# Side-chain recognition at the surface of a 3CxxC-type domain

The target is a 3CxxC-type domain-containing protein from leotiomyceta: MGKKKDFRPKKAAKTSRMYPTLHENVANSVLEYIGTIRFHHEDSDEDCTRRCNTFVRGEFKCYNPKCHGSFWTSGKVAISIRRYLGHDYNAVVFGQRCKGCNQLGEFKLDEETYIDRVSYRLKKWAGVQMELPPFTVRSTPPHKTHLCEGCKRGICMKAY

The starting design is a 63-residue minibinder: MSAYERYTDDQRRMVDEAIRELGLGMTLRDMDEEHARDLLDEIRRHPGDPRGAINKFLRRFYV

Backbone model:
Amino acid sequence: MGKKKDFRPKKAAKTSRMYPTLHENVANSVLEYIGTIRFHHEDSDEDCTRRCNTFVRGEFKCYNPKCHGSFWTSGKVAISIRRYLGHDYNAVVFGQRCKGCNQLGEFKLDEETYIDRVSYRLKKWAGVQMELPPFTVRSTPPHKTHLCEGCKRGICMKAY
Amino acid sequence: MSAYERYTDDQRRMVDEAIRELGLGMTLRDMDEEHARDLLDEIRRHPGDPRGAINKFLRRFYV
């Protein structure tokens, strides 16, 4: 074996991401209501029949050593949930940039909110009636559209 | 017909007021079509407390 030069371009920090590893949790959550559902592994609008754009929660950390830092929590992390022909779905989560240096933050998804939002949407699309559970009020910073990668793609619901 | 167009004027005002009180930086017109449809269903299912239904929905998905 000789050393192989990596010909893949150095990945730019991802502006969006899918979480196929959470599919089993979503599928189990909806199974008794809508039956078996499959994860659509392509990040593509082709054959997409319905879409819902909403938010999940998560945490970001800026690792730029020339920046003052930061760690921020957001309850307005953009997510686009797609349904495809058959029982296929996926969801794409969009990143946010550091306000100090404009580099993409490293993201840690709140998996519970992801599972909740995706499962709710799939059940609603199937016509399942659901009651919303009570929530405690939490304050989160305003959504910064110029730092949100979902807004740059027209995914977010803000007017501009 | 969009979901927004299915709201009454009073319902639109009530939703926009709740959004403003929560500081969400949007209006009902900005809301995702599927969410706007679901929210109207929640309002209709709670005729005695439509504002409570709105607040519960907004806090679940936007706060």

The target site combines a strand (R50 to F55), a helical face (D116, R117, Y120, R121, K124, W125) and a loop running from Q129 past L132 and P133. R57, K76 and M157 lie nearby. The binder meets this surface mainly with its second and third helices.

All structures and effects described here are a model's predictions, plausible but untested by experiment. Each mutant carries swaps in the binder and is compared with the baseline, the best design up to that point.

## 1. D32E + D38E + F61M

With D32E + D38E + F61M, predicted affinity falls sharply. In the starting design, binder D32 hydrogen-bonds to the backbone of target N53, D38 bonds to target Y120 and R121, and F61 rests against target R117, Y120 and L132. The mutant has no reliable bound arrangement. Longer acids and a lost ring could each spoil the fit, but their effects cannot be separated.

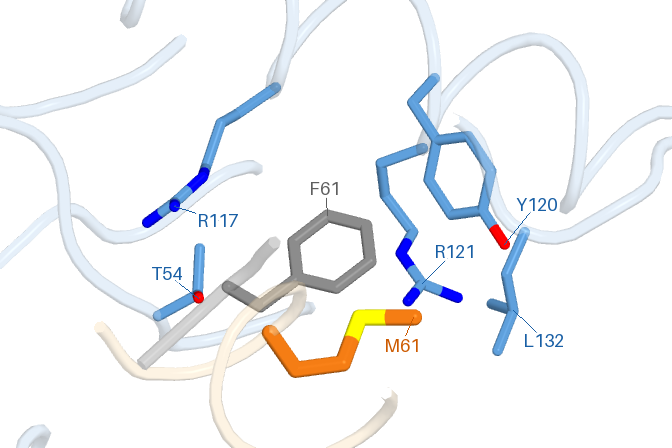
F61M beside target T54, R117, Y120, R121 and L132, with the old side chain gray, the new one orange and target residues blue. Throughout, dashed lines are the polar contacts of just the one model drawn; the text counts only contacts that most of the models share.

## 2. E34D

E34D makes predicted binding much weaker. Binder E34, in helix 2, forms a salt bridge with target R50, hydrogen-bonds to W125 and lies against C52. With aspartate, the model cannot place the binder confidently. Since the charge is unchanged, the likely problem is reach: aspartate is one methylene shorter.

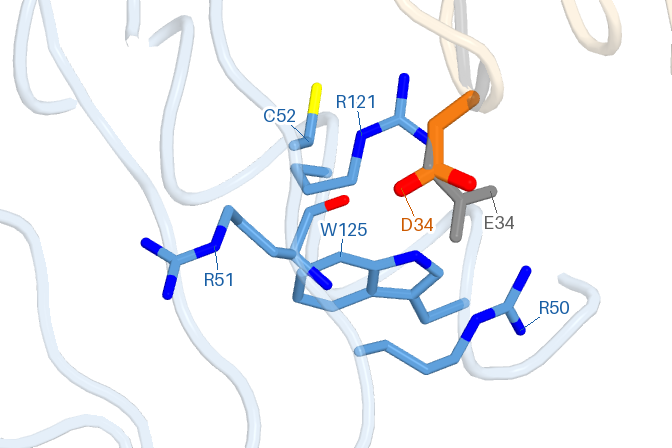
E34D, laid onto the baseline's pose, with target R50, C52, R121 and W125.

## 3. L24Y + R60H + F61V

The L24Y + R60H + F61V mutant has lower predicted affinity. Binder Y24 settles against target K76, which leucine only grazed. H60 stays against target L132 and P133 but gives up the salt bridge to D116. V61 bonds to target R117 through its backbone but loses the ring's packing, and binder D38 no longer bonds to target Y120. The smaller residue at 61 is a plausible cause, though it is not isolated.

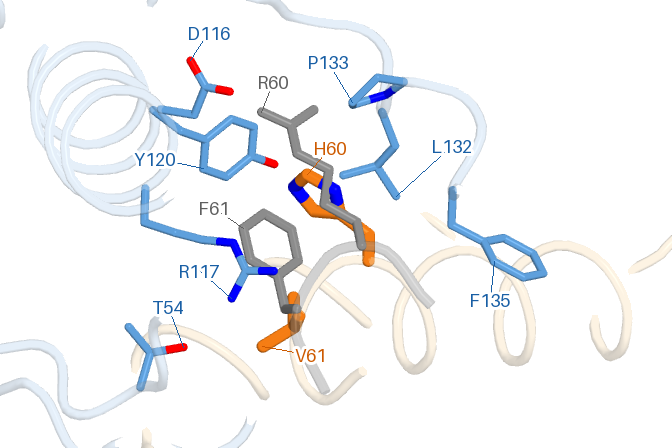
R60H and F61V with target D116, R117, Y120, L132 and P133.

## 4. D16E + E42Y

Predicted affinity rises with D16E + E42Y. Binder position 16, in helix 1, has no lasting target contact before or after. In helix 2, Y42 keeps the glutamate's packing against target L132 and adds hydrogen bonds to that residue's backbone and to E131. Binder H46 also reaches target E131 and D41 pairs with target K124, although H35 loses its bond to target T54.

Replacing an acid with a hydrogen-bond donor near target E131 probably helps, but a contribution from D16E cannot be excluded. Both swaps enter the baseline.

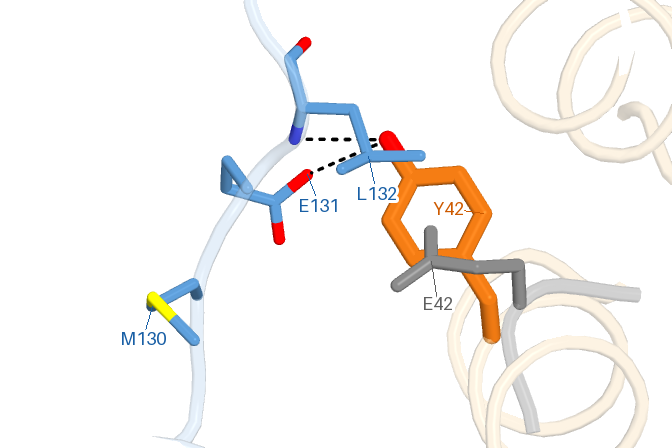
E42Y beside target M130, E131 and L132.

## 5. E34W + D38M + Y42K

By the model, E34W + D38M + Y42K is far less likely to bind. In the baseline, binder E34 and D38 supply negative charge to target R50 and R121, while Y42 holds the target loop. The swaps remove both acids and the tyrosine, and no convincing complex emerges. Any of these losses could be responsible.

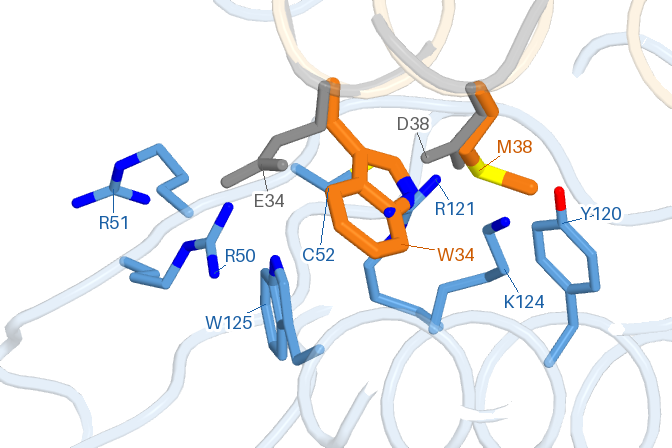
E34W and D38M, overlaid on the baseline's pose, with target R50, Y120, R121, K124 and W125.

## 6. D32M + R37Q + R60K

D32M + R37Q + R60K lowers predicted affinity greatly. Glutamine at binder position 37 should relieve a like-charge encounter with target R50, and lysine at 60 could still pair with target D116. Yet the binder's placement becomes uncertain. Losing D32's bond to the backbone of target N53 may matter, though no swap is tested alone.

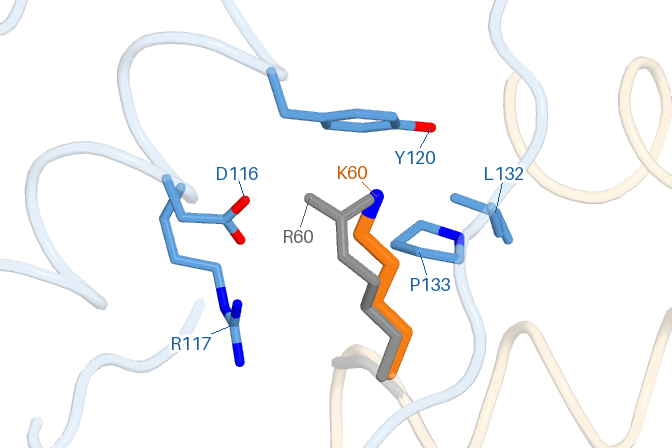
R60K, superimposed on the baseline's pose, with target D116, R117, Y120, L132 and P133.

## 7. D30V

Predicted binding is much weaker with D30V. Binder D30, in the loop before helix 2, only brushes target M157, K158 and Y160, and valine makes no lasting contact. Farther away, binder Y42 loses its bond to the backbone of target L132. These small changes do not explain so large an effect; the aspartate may help shape the binder's own loop.

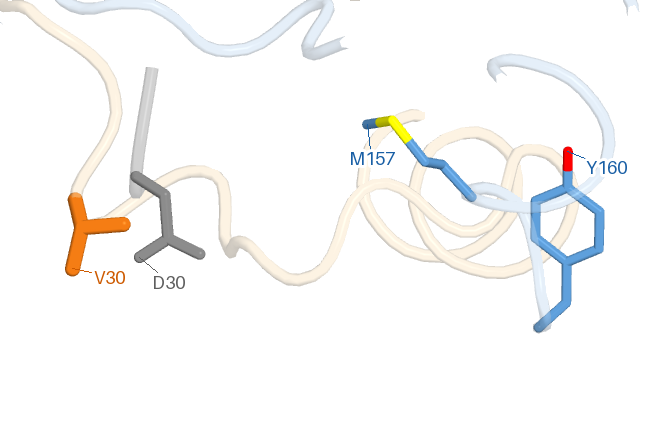
D30V near target M157 and Y160.

## 8. D30E + E34V + R60K

For D30E + E34V + R60K, predicted affinity is far lower. The swaps at binder positions 30 and 60 preserve charge, whereas valine at 34 can neither pair with target R50 and R121 nor accept a hydrogen bond from W125. The model finds no dependable binding position. E34V is the chemical suspect, but the other swaps may contribute.

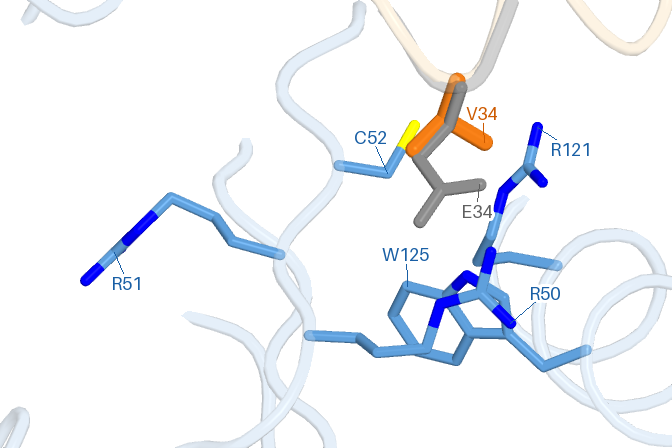
E34V, placed on the baseline's pose, with target R50, C52, R121 and W125.

## 9. E34T

E34T leaves the binder much less likely to bind, by the model. Threonine is polar but short and neutral, ill suited to replacing glutamate's links to target R50, R121 and W125, and the complex is no longer well defined. Together with E34D, this suggests that neither polarity nor charge suffices without length.

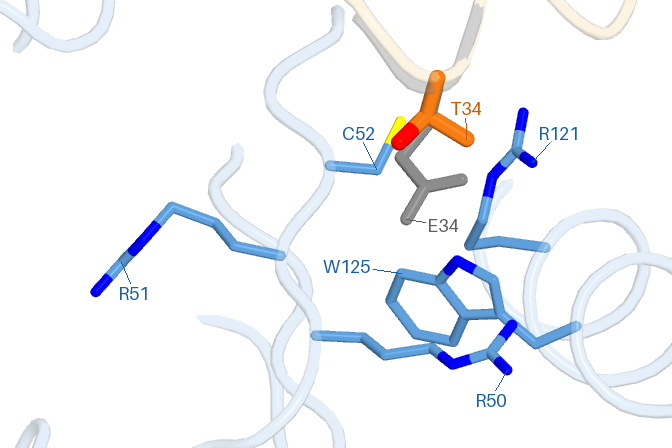
E34T with target R50, R51, C52, R121 and W125.

## 10. D30F + R45H + F61V

Predicted affinity drops steeply with D30F + R45H + F61V. Binder R45 had reached the backbone of target M130 and formed a salt bridge with E131, while F61 lay against target R117 and Y120. Both become shorter as the loop aspartate gives way to a bulky ring. With no trustworthy pose for the mutant, the loss cannot be assigned to one swap.

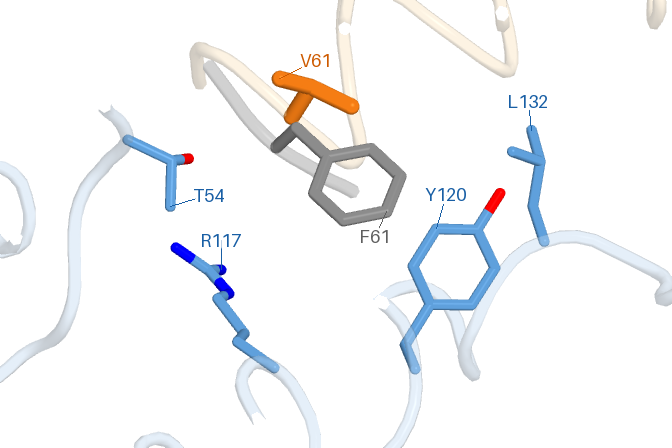
F61V with target T54, R117, Y120 and L132.

## 11. M31L + D38E

M31L + D38E gives far weaker predicted binding. Binder M31 has no sustained target contact, whereas D38 engages target Y120, R121 and K124. The mutant's bound arrangement is unresolved. Glutamate may overshoot the spot where aspartate fits, as it might in mutant 1, but M31L could also disturb the binder's loop.

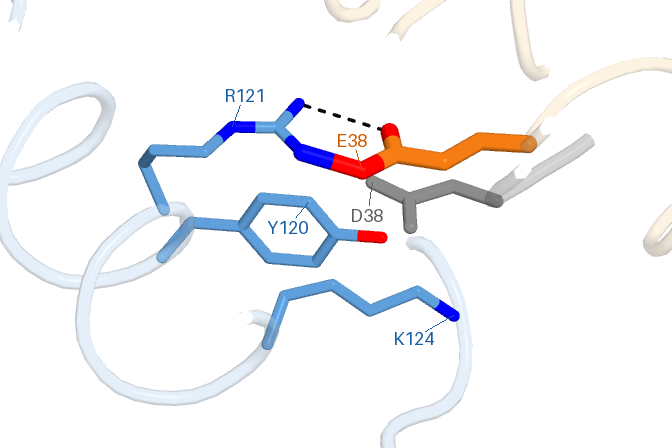
D38E beside target Y120, R121 and K124.

## 12. R59E

With R59E, predicted affinity is much lower. Binder R59, in helix 3, skims target F135 and V137; glutamate skims only F135, and binder H35 regains its bond to target T54. The contacts do not account for the outcome. Reversing the charge may affect the binder's own stability or its longer-range electrostatics.

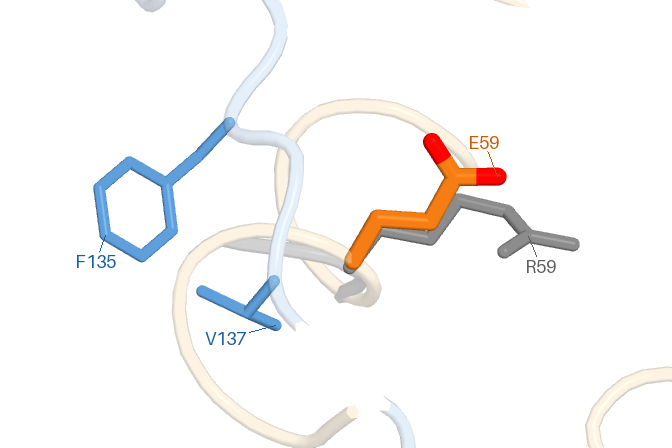
R59E near target F135 and V137.

## 13. R60Y

R60Y raises predicted affinity greatly. Binder R60 forms a salt bridge with target D116 but also sits near the like charge of R117. Tyrosine gives up both, retains the backbone hydrogen bond to target R117 and lays its ring against L132 and P133. Binder D38 also packs closer to target Y120, and H35 bonds to target T54.

Nonpolar packing and relief from repulsion apparently outweigh the salt bridge. Histidine made similar contacts in mutant 3, but is smaller and came with other swaps. R60Y joins the baseline.

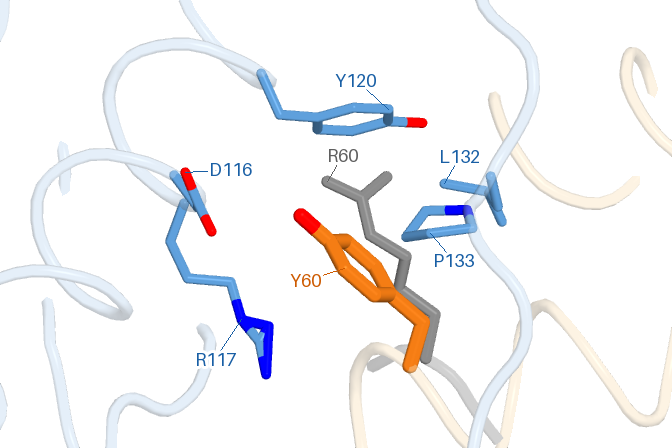
R60Y with target D116, R117, Y120, L132 and P133.

## 14. E33K + E34L

The E33K + E34L mutant is far less likely to bind, by the model. Binder E33 has no regular partner on the target, while leucine at 34 offers nothing polar to target R50, R121 or W125. No confident complex forms. This agrees with the other swaps at 34, although the added lysine could also be unwelcome near a basic surface.

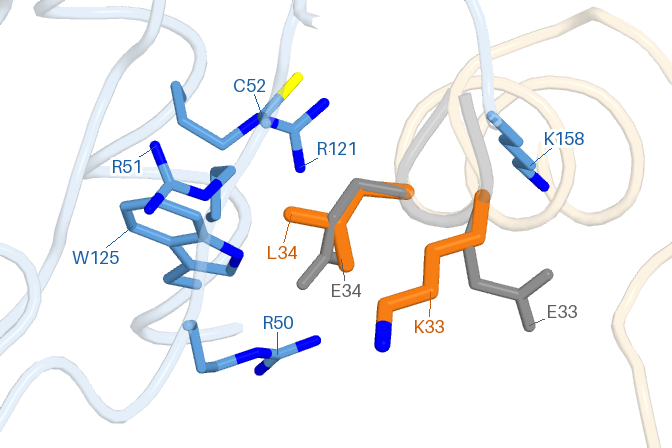
E33K and E34L, laid onto the baseline's pose, with target R50, R121, W125 and K158.

## 15. Y60K

Predicted affinity falls with Y60K. Lysine restores the salt bridge to target D116 and still touches L132, but loses P133 and brings positive charge back beside R117. As with arginine, the ion pair seems a poor exchange for the tyrosine ring.

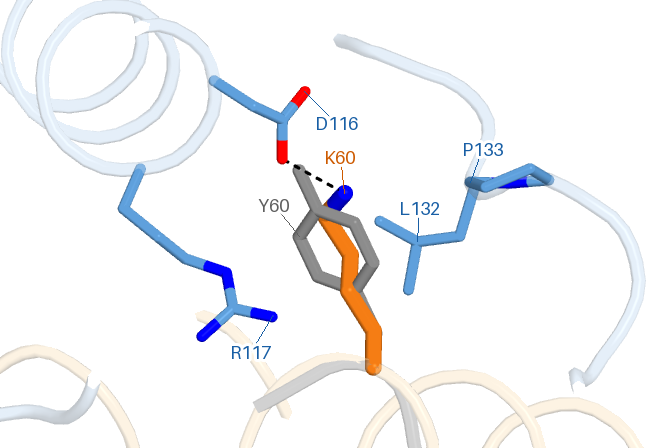
Y60K with target D116, R117, L132 and P133.

## 16. H35Y + N55Q + V63A

H35Y + N55Q + V63A makes predicted binding stronger. Binder Y35 trades histidine's hydrogen bond to target T54 for broader packing across C52, T54, Y120 and R121, spanning strand and helix. Binder position 55 stays clear of the target, and A63 loses valine's contacts with target R57 and S139, keeping only glancing touches.

Elsewhere, binder Y60 packs against target D116 and Y62 gains a backbone bond to target K76, while E34 loses its salt bridge to target R121. The larger ring at 35 is the likeliest source of the gain, though it is not isolated. All three swaps are kept.

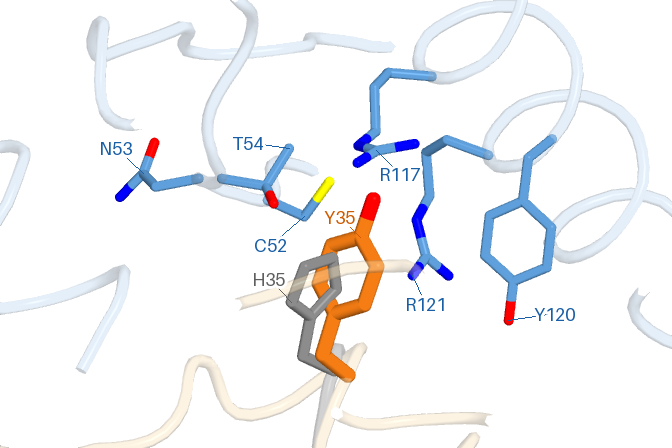
H35Y with target C52, N53, T54, R117, Y120 and R121.

## The resulting design

Mutant 16 is the best design overall. It carries D16E + H35Y + E42Y + N55Q + R60Y + V63A, with a confidently modelled interface and far higher predicted affinity than the start.

Its sequence is: MSAYERYTDDQRRMVEEAIRELGLGMTLRDMDEEYARDLLDYIRRHPGDPRGAIQKFLRYFYA

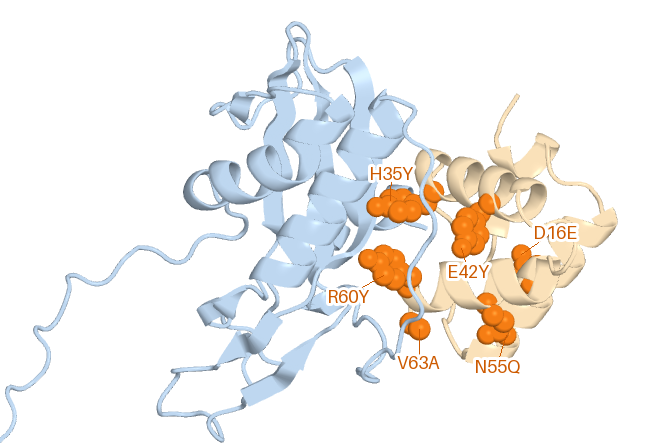
The final complex, with the target pale blue, the binder pale orange and side chains that differ from the start as orange spheres.

## What the target wants from a binder

The predictions favor well-placed acids on the target's basic face. Binder position 34 calls for glutamate, which reaches target R50 and W125; even aspartate is a poor substitute. Aspartate is the best-supported choice at 38, facing target Y120 and R121, and at 32, by N53, although neither was changed alone.

Around these acids, the model prefers aromatic rings. The clearest case is tyrosine at binder position 60, against target L132 and P133. Evidence from combined swaps supports tyrosine at 35 between strand and helix, tyrosine at 42 beside target E131 and L132, and phenylalanine at 61 against target R117 and Y120. Binder R45 adds polar links to the target loop.

The changes to avoid, by these predictions, are a shorter or neutral residue at binder position 34, a positive charge at 60 and probably a smaller side chain at 61. Binder D30 and R59 are also best retained: they scarcely touch the target, yet D30V and R59E each cause a large loss of predicted affinity.